# Fitting a helical minibinder to a Campylobacterales adenylate cyclase

The site on this adenylate cyclase from Campylobacterales posed a problem of mixed chemistry. Its helices displayed aromatic and aliphatic side chains among acidic and basic ones, so a binder had to cover greasy surface while accommodating the charges nearby. All structures and effects on binding described here came from computer prediction, with no laboratory measurement.

The target sequence, possibly a single domain of the enzyme: MNDKELYSKLAIFGKKLLERPALEDGMHLIANYAKEITTASRCSIFIHNKEKKTLWTAFADSIDTIKIPDDKGIVGKTLKNKIEIIVNNPYGDPDFFTTVDAKSGFTTKNIASIPIFDSTKKVIGVLQFLNKDGGFDEKDIRFIKFFAHYVSSYLELASVYGEI

The starting binder, 74 residues long: NDDDDDEEEEEEEEELERFKRKYESDMLLHFIDQLKDRLAKIDNDGDDDDDEEQRKKMIALIEAYFDRVNELMQ

The binder met the target with two helices. The first ran from the target's D3 and Y7, past L18 and Y150, to Y161, while the second lay against the target's E156 and V160. Each mutant was made from, and compared with, the best design so far, called the parent sequence. Every change named below was made in the binder.

## M58→I

M58, on the binder's second helix, rested against the target's V160 and Y161. With isoleucine there, the modelled interaction got weaker. I58 reached only V160, and the binder's Q34 lost its hydrogen bond to the backbone of the target's L18. The shorter, branched side chain probably could not span both residues. Methionine stayed.

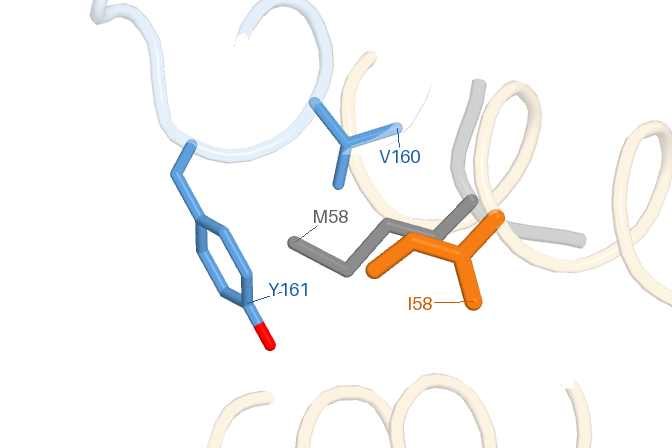
M58→I beside the target's V160 and Y161, with the old side chain in gray, the new one in orange and target residues in blue. Here and below, any dashes link polar atoms that lie close in one sampled model; the discussion ignores those that don't recur across predictions.

## Q54→Y

One turn earlier, Q54 made a hydrogen bond to the backbone of the target's V160. The tyrosine mutant scored far below the parent sequence and was dropped. It could not be placed on the target with confidence, perhaps because a bulky ring could not reproduce the amide's bond.

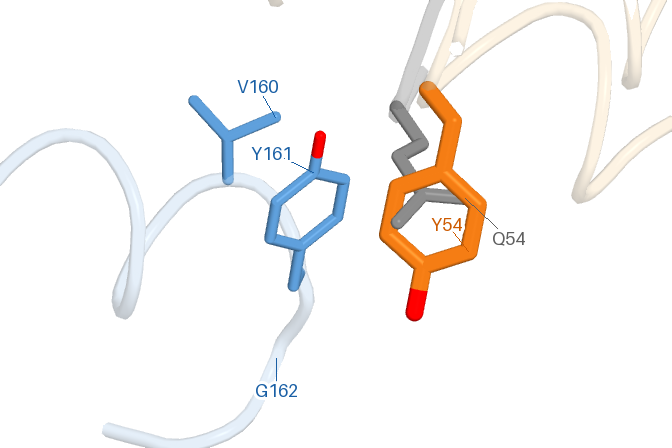
Q54→Y near the target's V160, Y161 and G162.

## E17→D

E17, on the first helix, had no lasting contact with the target. Shortening it to aspartate left predicted binding essentially unchanged. The new residue kept the charge and likewise stayed clear of the interface. The parent sequence was retained.

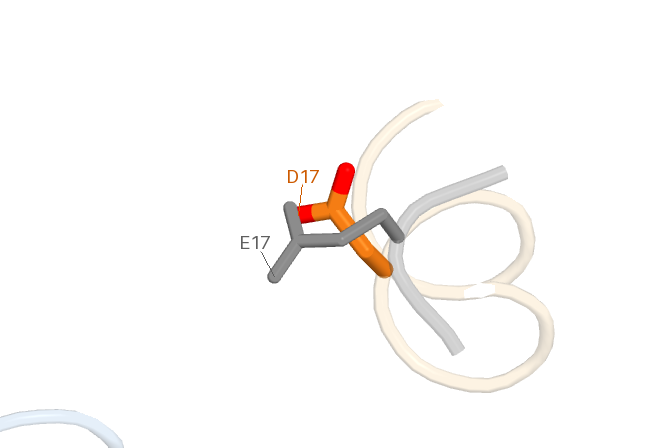
E17→D, with no target residue near enough to draw.

## L16→D

The neighbouring L16 lay against the target's D3 and Y7. Aspartate was predicted to impair binding severely, and no reliable arrangement of the complex emerged. The change likely both removed a hydrophobic partner for the target's Y7 and brought a negative charge toward its D3. Leucine was kept.

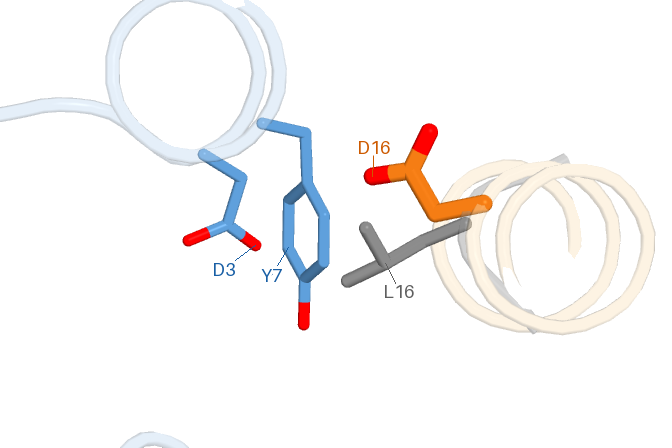
The L16→D mutant laid onto the earlier pose, with the target's D3 and Y7.

## E12→Q/E24→Q

Both changes turned an acid on the first helix into an amide. E12 had formed a salt bridge with the target's K4, while E24 only grazed the target's H149 and Y150. The modelled interaction got stronger, and this mutant became the parent sequence.

Q12 had no steady partner, whereas Q24 settled against the target's F146 and H149. A neutral amide costs less to strip of water than a carboxylate, which may have suited that aromatic surface. Neither change was tested alone, so the credit belonged to the pair.

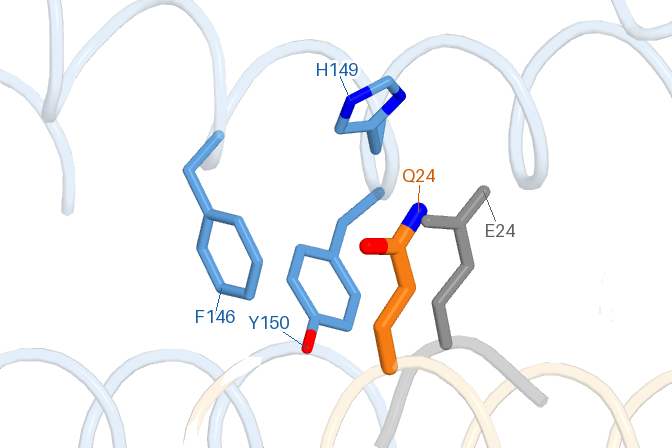
E24→Q with the target's F146, H149 and Y150.

## M27→K

M27, midway along the first helix, sat against the target's L18 and Y150. With lysine, the mutant scored far below the parent sequence, and its placement was uncertain. Lysine is long and flexible like methionine, but its charged tip was probably costly to bury between a leucine and an aromatic ring. The change was discarded.

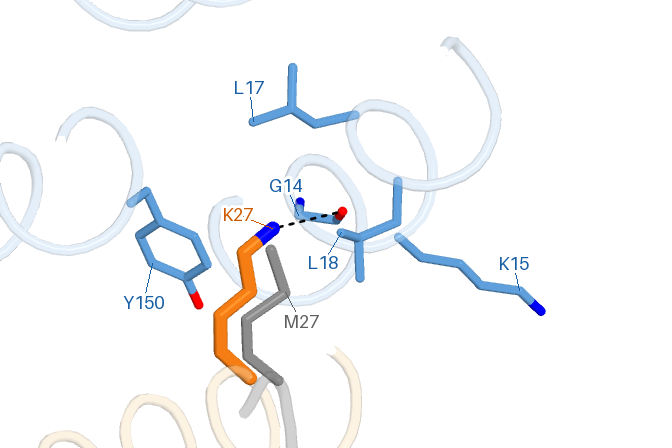
M27→K among the target's G14, K15, L17, L18 and Y150.

## Q54→I

This change replaced the glutamine that bonded to the backbone of the target's V160. It was predicted to impair binding and was not kept. Isoleucine, whose side chain cannot form hydrogen bonds, merely brushed V160. The binder's Q24 also left the target's F146, and its L35 left the target's Y161. Taken with the tyrosine result, this suggested that the position favored an amide over a greasy group.

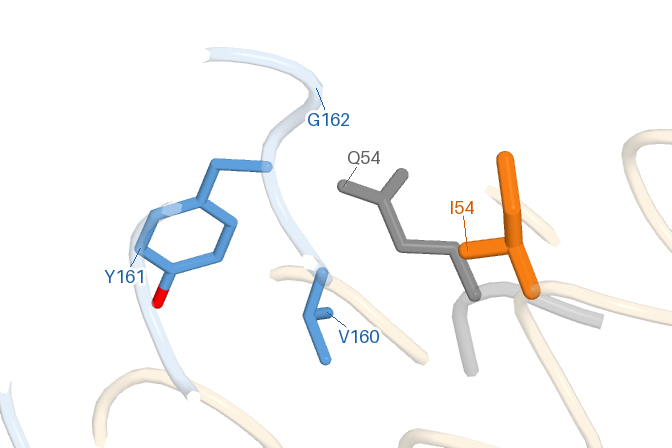
Q54→I near the target's V160, Y161 and G162.

## L61→I/Y65→L

On the second helix, L61 contacted the target's E156 and V160, while Y65 leaned on the target's S119 and made a hydrogen bond to E156. The modelled interaction became much weaker, with no dependable pose. Losing the tyrosine hydroxyl or altering the branching at position 61 could each have been responsible. Both original residues stayed.

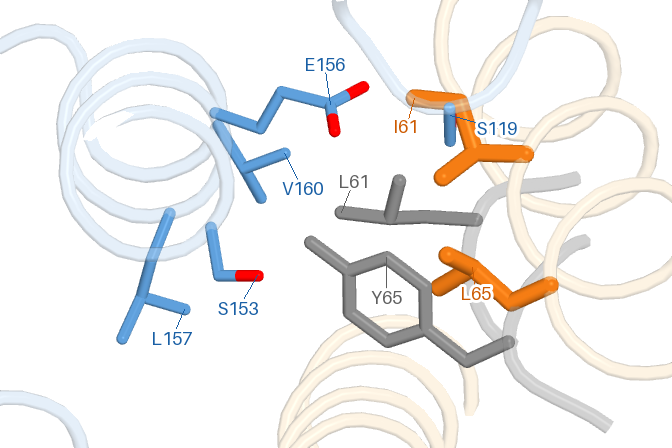
L61→I/Y65→L with the target's S119, S153, E156, L157 and V160.

## R38→M

R38, late in the first helix, lay against the target's Y161. The methionine mutant scored far below the parent sequence and was set aside. It gave no trustworthy complex to inspect. Arginine's flat, charged end can interact favorably with aromatic rings, so a merely hydrophobic chain may have been an inadequate substitute.

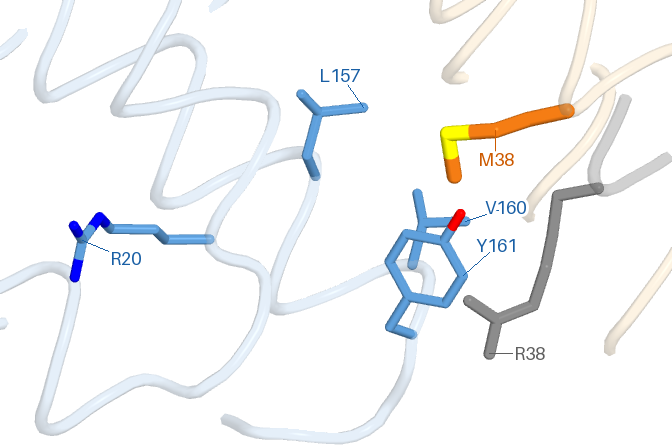
R38→M with the target's R20, L157, V160 and Y161.

## L35→F

L35 nestled against the target's L157 and Y161. Phenylalanine was predicted to impair binding greatly, and the binder could no longer be positioned reliably. Both side chains are hydrophobic, so shape was the likely problem: a rigid ring may not have fitted the space that leucine filled. Leucine remained.

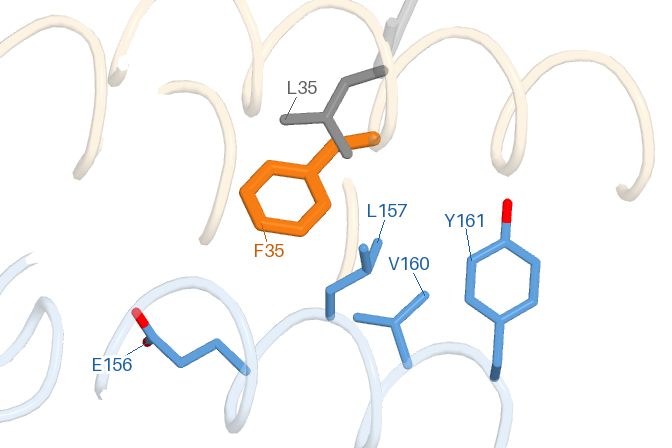
L35→F with the target's E156, L157, V160 and Y161.

## K20→E

This change reversed the charge of the binder's K20, which in the parent sequence touched the target's F146. It was predicted to improve binding and was carried forward.

E20 kept the F146 contact and formed a salt bridge with the target's R142. That arginine also gained a salt bridge from the binder's E13 and a contact from its L16, while the binder's Y23 reached F146. Lysine had probably been repelled by R142, and an acid let this stretch of helix engage it.

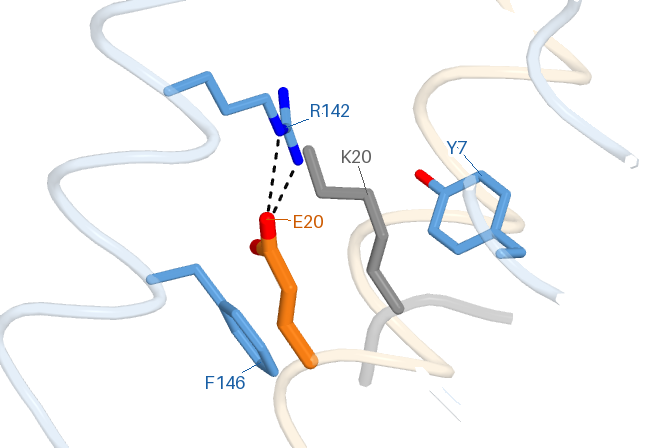
K20→E with the target's Y7, R142 and F146.

## R38→W/L61→W

Tryptophan replaced both R38, which touched the target's Y161, and L61, which touched its E156 and V160. The mutant scored far below the parent sequence and was rejected. Its pose was too uncertain to interpret. The large rings may have crowded this end of the interface, though the pairing hid how much each contributed.

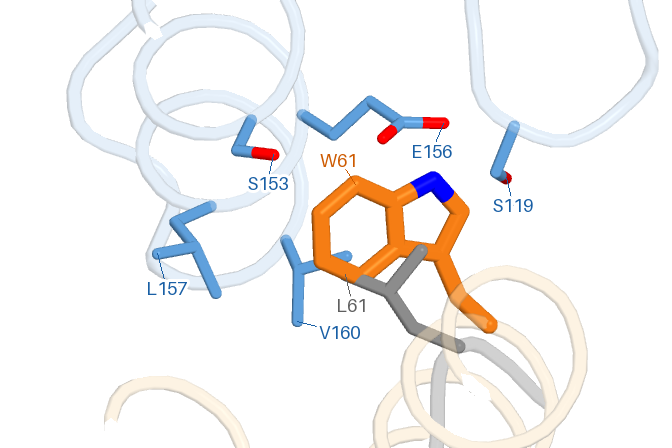
L61→W in the mutant laid onto the earlier pose, with the target's S119, S153, E156, L157 and V160.

## D26→A/L61→R

D26 made only glancing contact with the target's L18, and L61 sat against the target's E156 and V160. The modelled interaction got far weaker, so neither change was kept.

A26 still skimmed L18. R61 retained leucine's partners and added a salt bridge to E156 and a hydrogen bond to the target's S119. Along the first helix, several new contacts formed, but the binder's L16 and F19 left the target's Y7 and its Y23 left the target's F146. These mixed shifts did not clearly explain so large a loss.

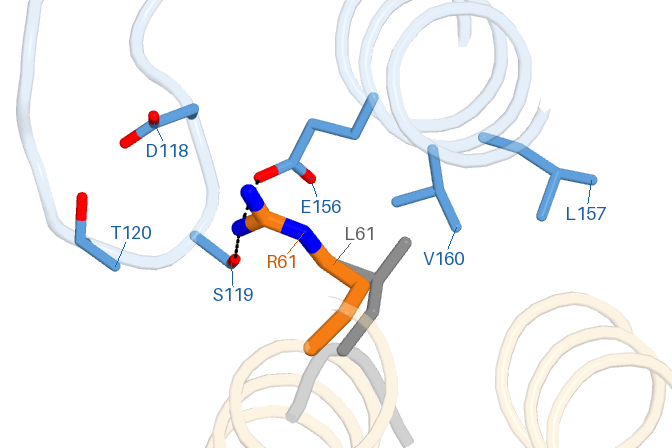
L61→R with the target's S119, E156, L157 and V160.

## E15→K

The binder's E15 had no persistent partner on the target. Reversing its charge left the modelled interaction about as strong as before. The lysine only just reached the target's Y7, and was probably too exposed for its charge to matter. The parent sequence kept its glutamate.

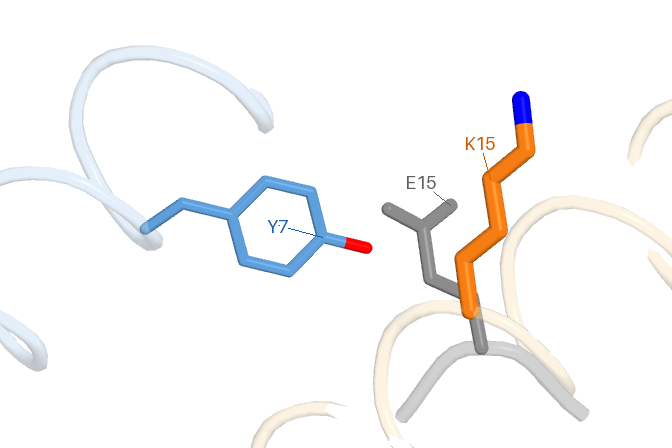
E15→K beside the target's Y7.

## Q54→N

Asparagine shortened Q54, the hydrogen-bond partner of the target's V160 backbone, by one methylene. This mutant scored above the parent sequence and took its place.

N54 preserved the bond and also fitted against V160. Unlike tyrosine and isoleucine, it retained the amide, and its shorter reach plausibly allowed a closer approach. The distant end of the interface adjusted too, and may have contributed. The binder's E8 formed a salt bridge with the target's K139, though it also neared the like-charged D3, and the binder's E15 took over from L16 and F19 against the target's Y7.

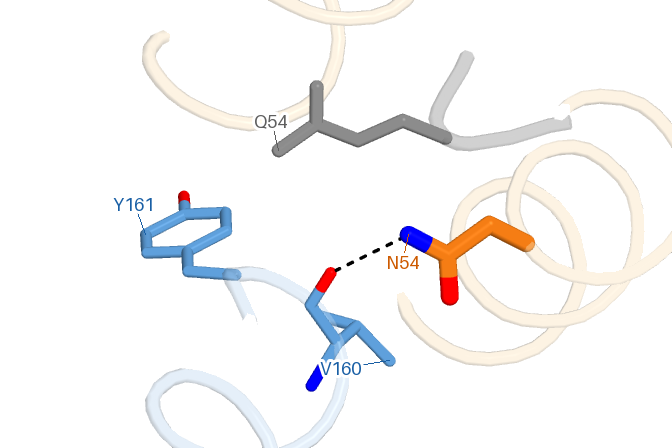
Q54→N with the target's V160 and Y161.

## M27→K in the N54 background

Lysine was tried again at position 27, where methionine now rested on the target's Y150. The change was predicted to impair binding sharply and was dropped.

K27 still touched Y150 and made hydrogen bonds to the target's S153 and the backbone of its H149. However, the binder shifted, and its E8 lost the salt bridge to the target's K139. As before, partly burying a charge seemed the likely cost, one that the new bonds apparently did not repay.

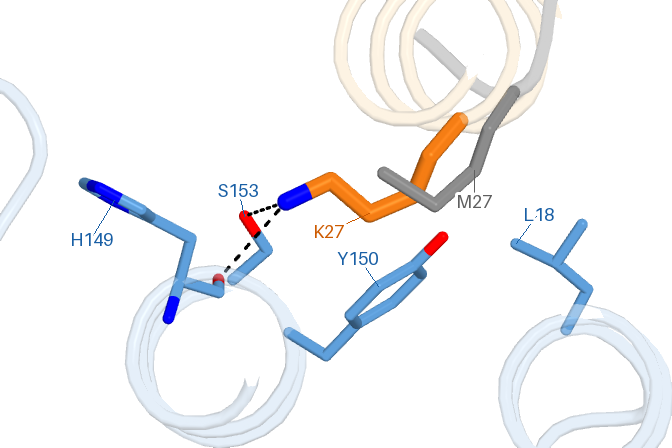
M27→K with the old binder laid onto the new pose, showing the target's L18, H149, Y150 and S153.

## E8→D/L16→I

E8 paired with the target's K139 while lying close to its D3, and L16 contacted the target's F143 and F146. With both changed, the modelled interaction weakened greatly, and the parent sequence stood.

The binder moved on the target. D8 had no stable partner, I16 lay against the target's D3 and Y7 instead, and the binder's F19 lost the target's F13 and G14. A shorter acid or a differently branched hydrophobic residue could have unsettled the helix, but their effects could not be separated.

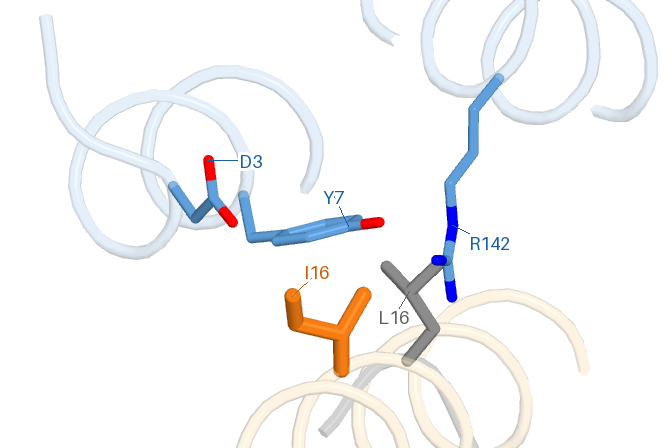
L16→I with the old binder laid onto the new pose, showing the target's D3, Y7 and R142.

## D26→E

D26 now touched the target's L18 and formed a salt bridge with the target's R20, in a loop. The glutamate mutant scored roughly level with the parent sequence and was not adopted. E26 kept L18 but lost the bridge, while the binder's Y23 and M27 gained the target's K15 and L17, respectively. These effects may have offset each other.

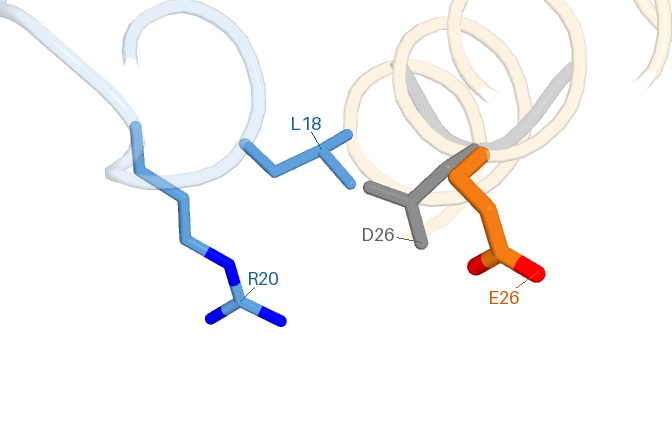
D26→E with the target's L18 and R20.

## D48→T

D48 lay in the loop between the binder's helices, without a consistent target contact. Threonine made little difference to predicted binding, presumably because it too stayed away from the interface. Aspartate was retained.

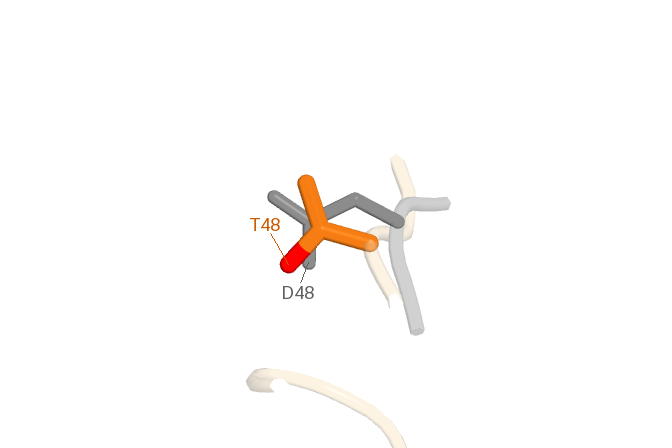
D48→T, with no target residue close enough to draw.

## The resulting design

The best design carried E12→Q/K20→E/E24→Q/Q54→N. It scored far above the starting binder, and its interface was predicted with confidence.

Its sequence: NDDDDDEEEEEQEEELERFERKYQSDMLLHFIDQLKDRLAKIDNDGDDDDDEENRKKMIALIEAYFDRVNELMQ

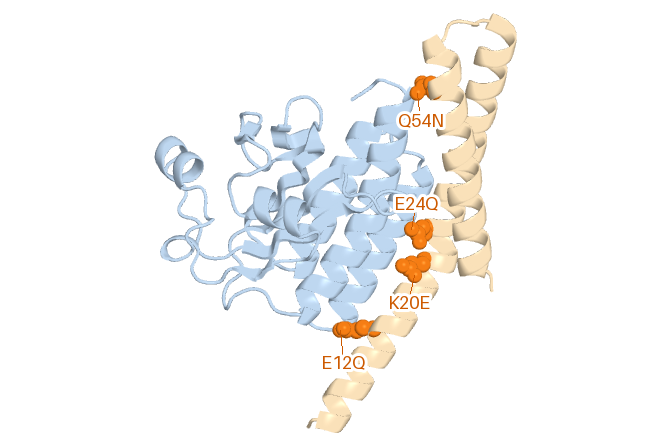
The whole final complex, with the target in pale blue, the binder in pale orange and side chains that differ from the start as orange spheres.

## What the predictions favored at this site

The core of the modelled interface was a hydrophobic stripe on the first helix. The binder's L16, F19, Y23, M27, F31 and L35 covered target surface running from F143 and F146, through L18 and Y150, to L157 and Y161. The predictions favored leucine at 16 and 35 and methionine at 27. The roles of F19, Y23 and F31 rested on contacts alone, since they were never changed.

Around that stripe, the predictions favored an acid at binder position 20, near the target's R142, and glutamines at 12 and 24, tested only together. At the other end, they favored arginine at 38 against the target's Y161, a short amide at 54 for its V160 backbone, and methionine over isoleucine at 58. The binder's L61 and Y65 met the target's E156, and every mutant that altered them scored far lower, though always with two changes at once.

Swaps at binder positions 15, 17 and 48, and a longer acid at 26, made little predicted difference. The changes to avoid were an acid at 16, lysine at 27, a ring at 35 and a bulky or greasy side chain at 54, and extra polar contacts alone were no assurance of stronger predicted binding.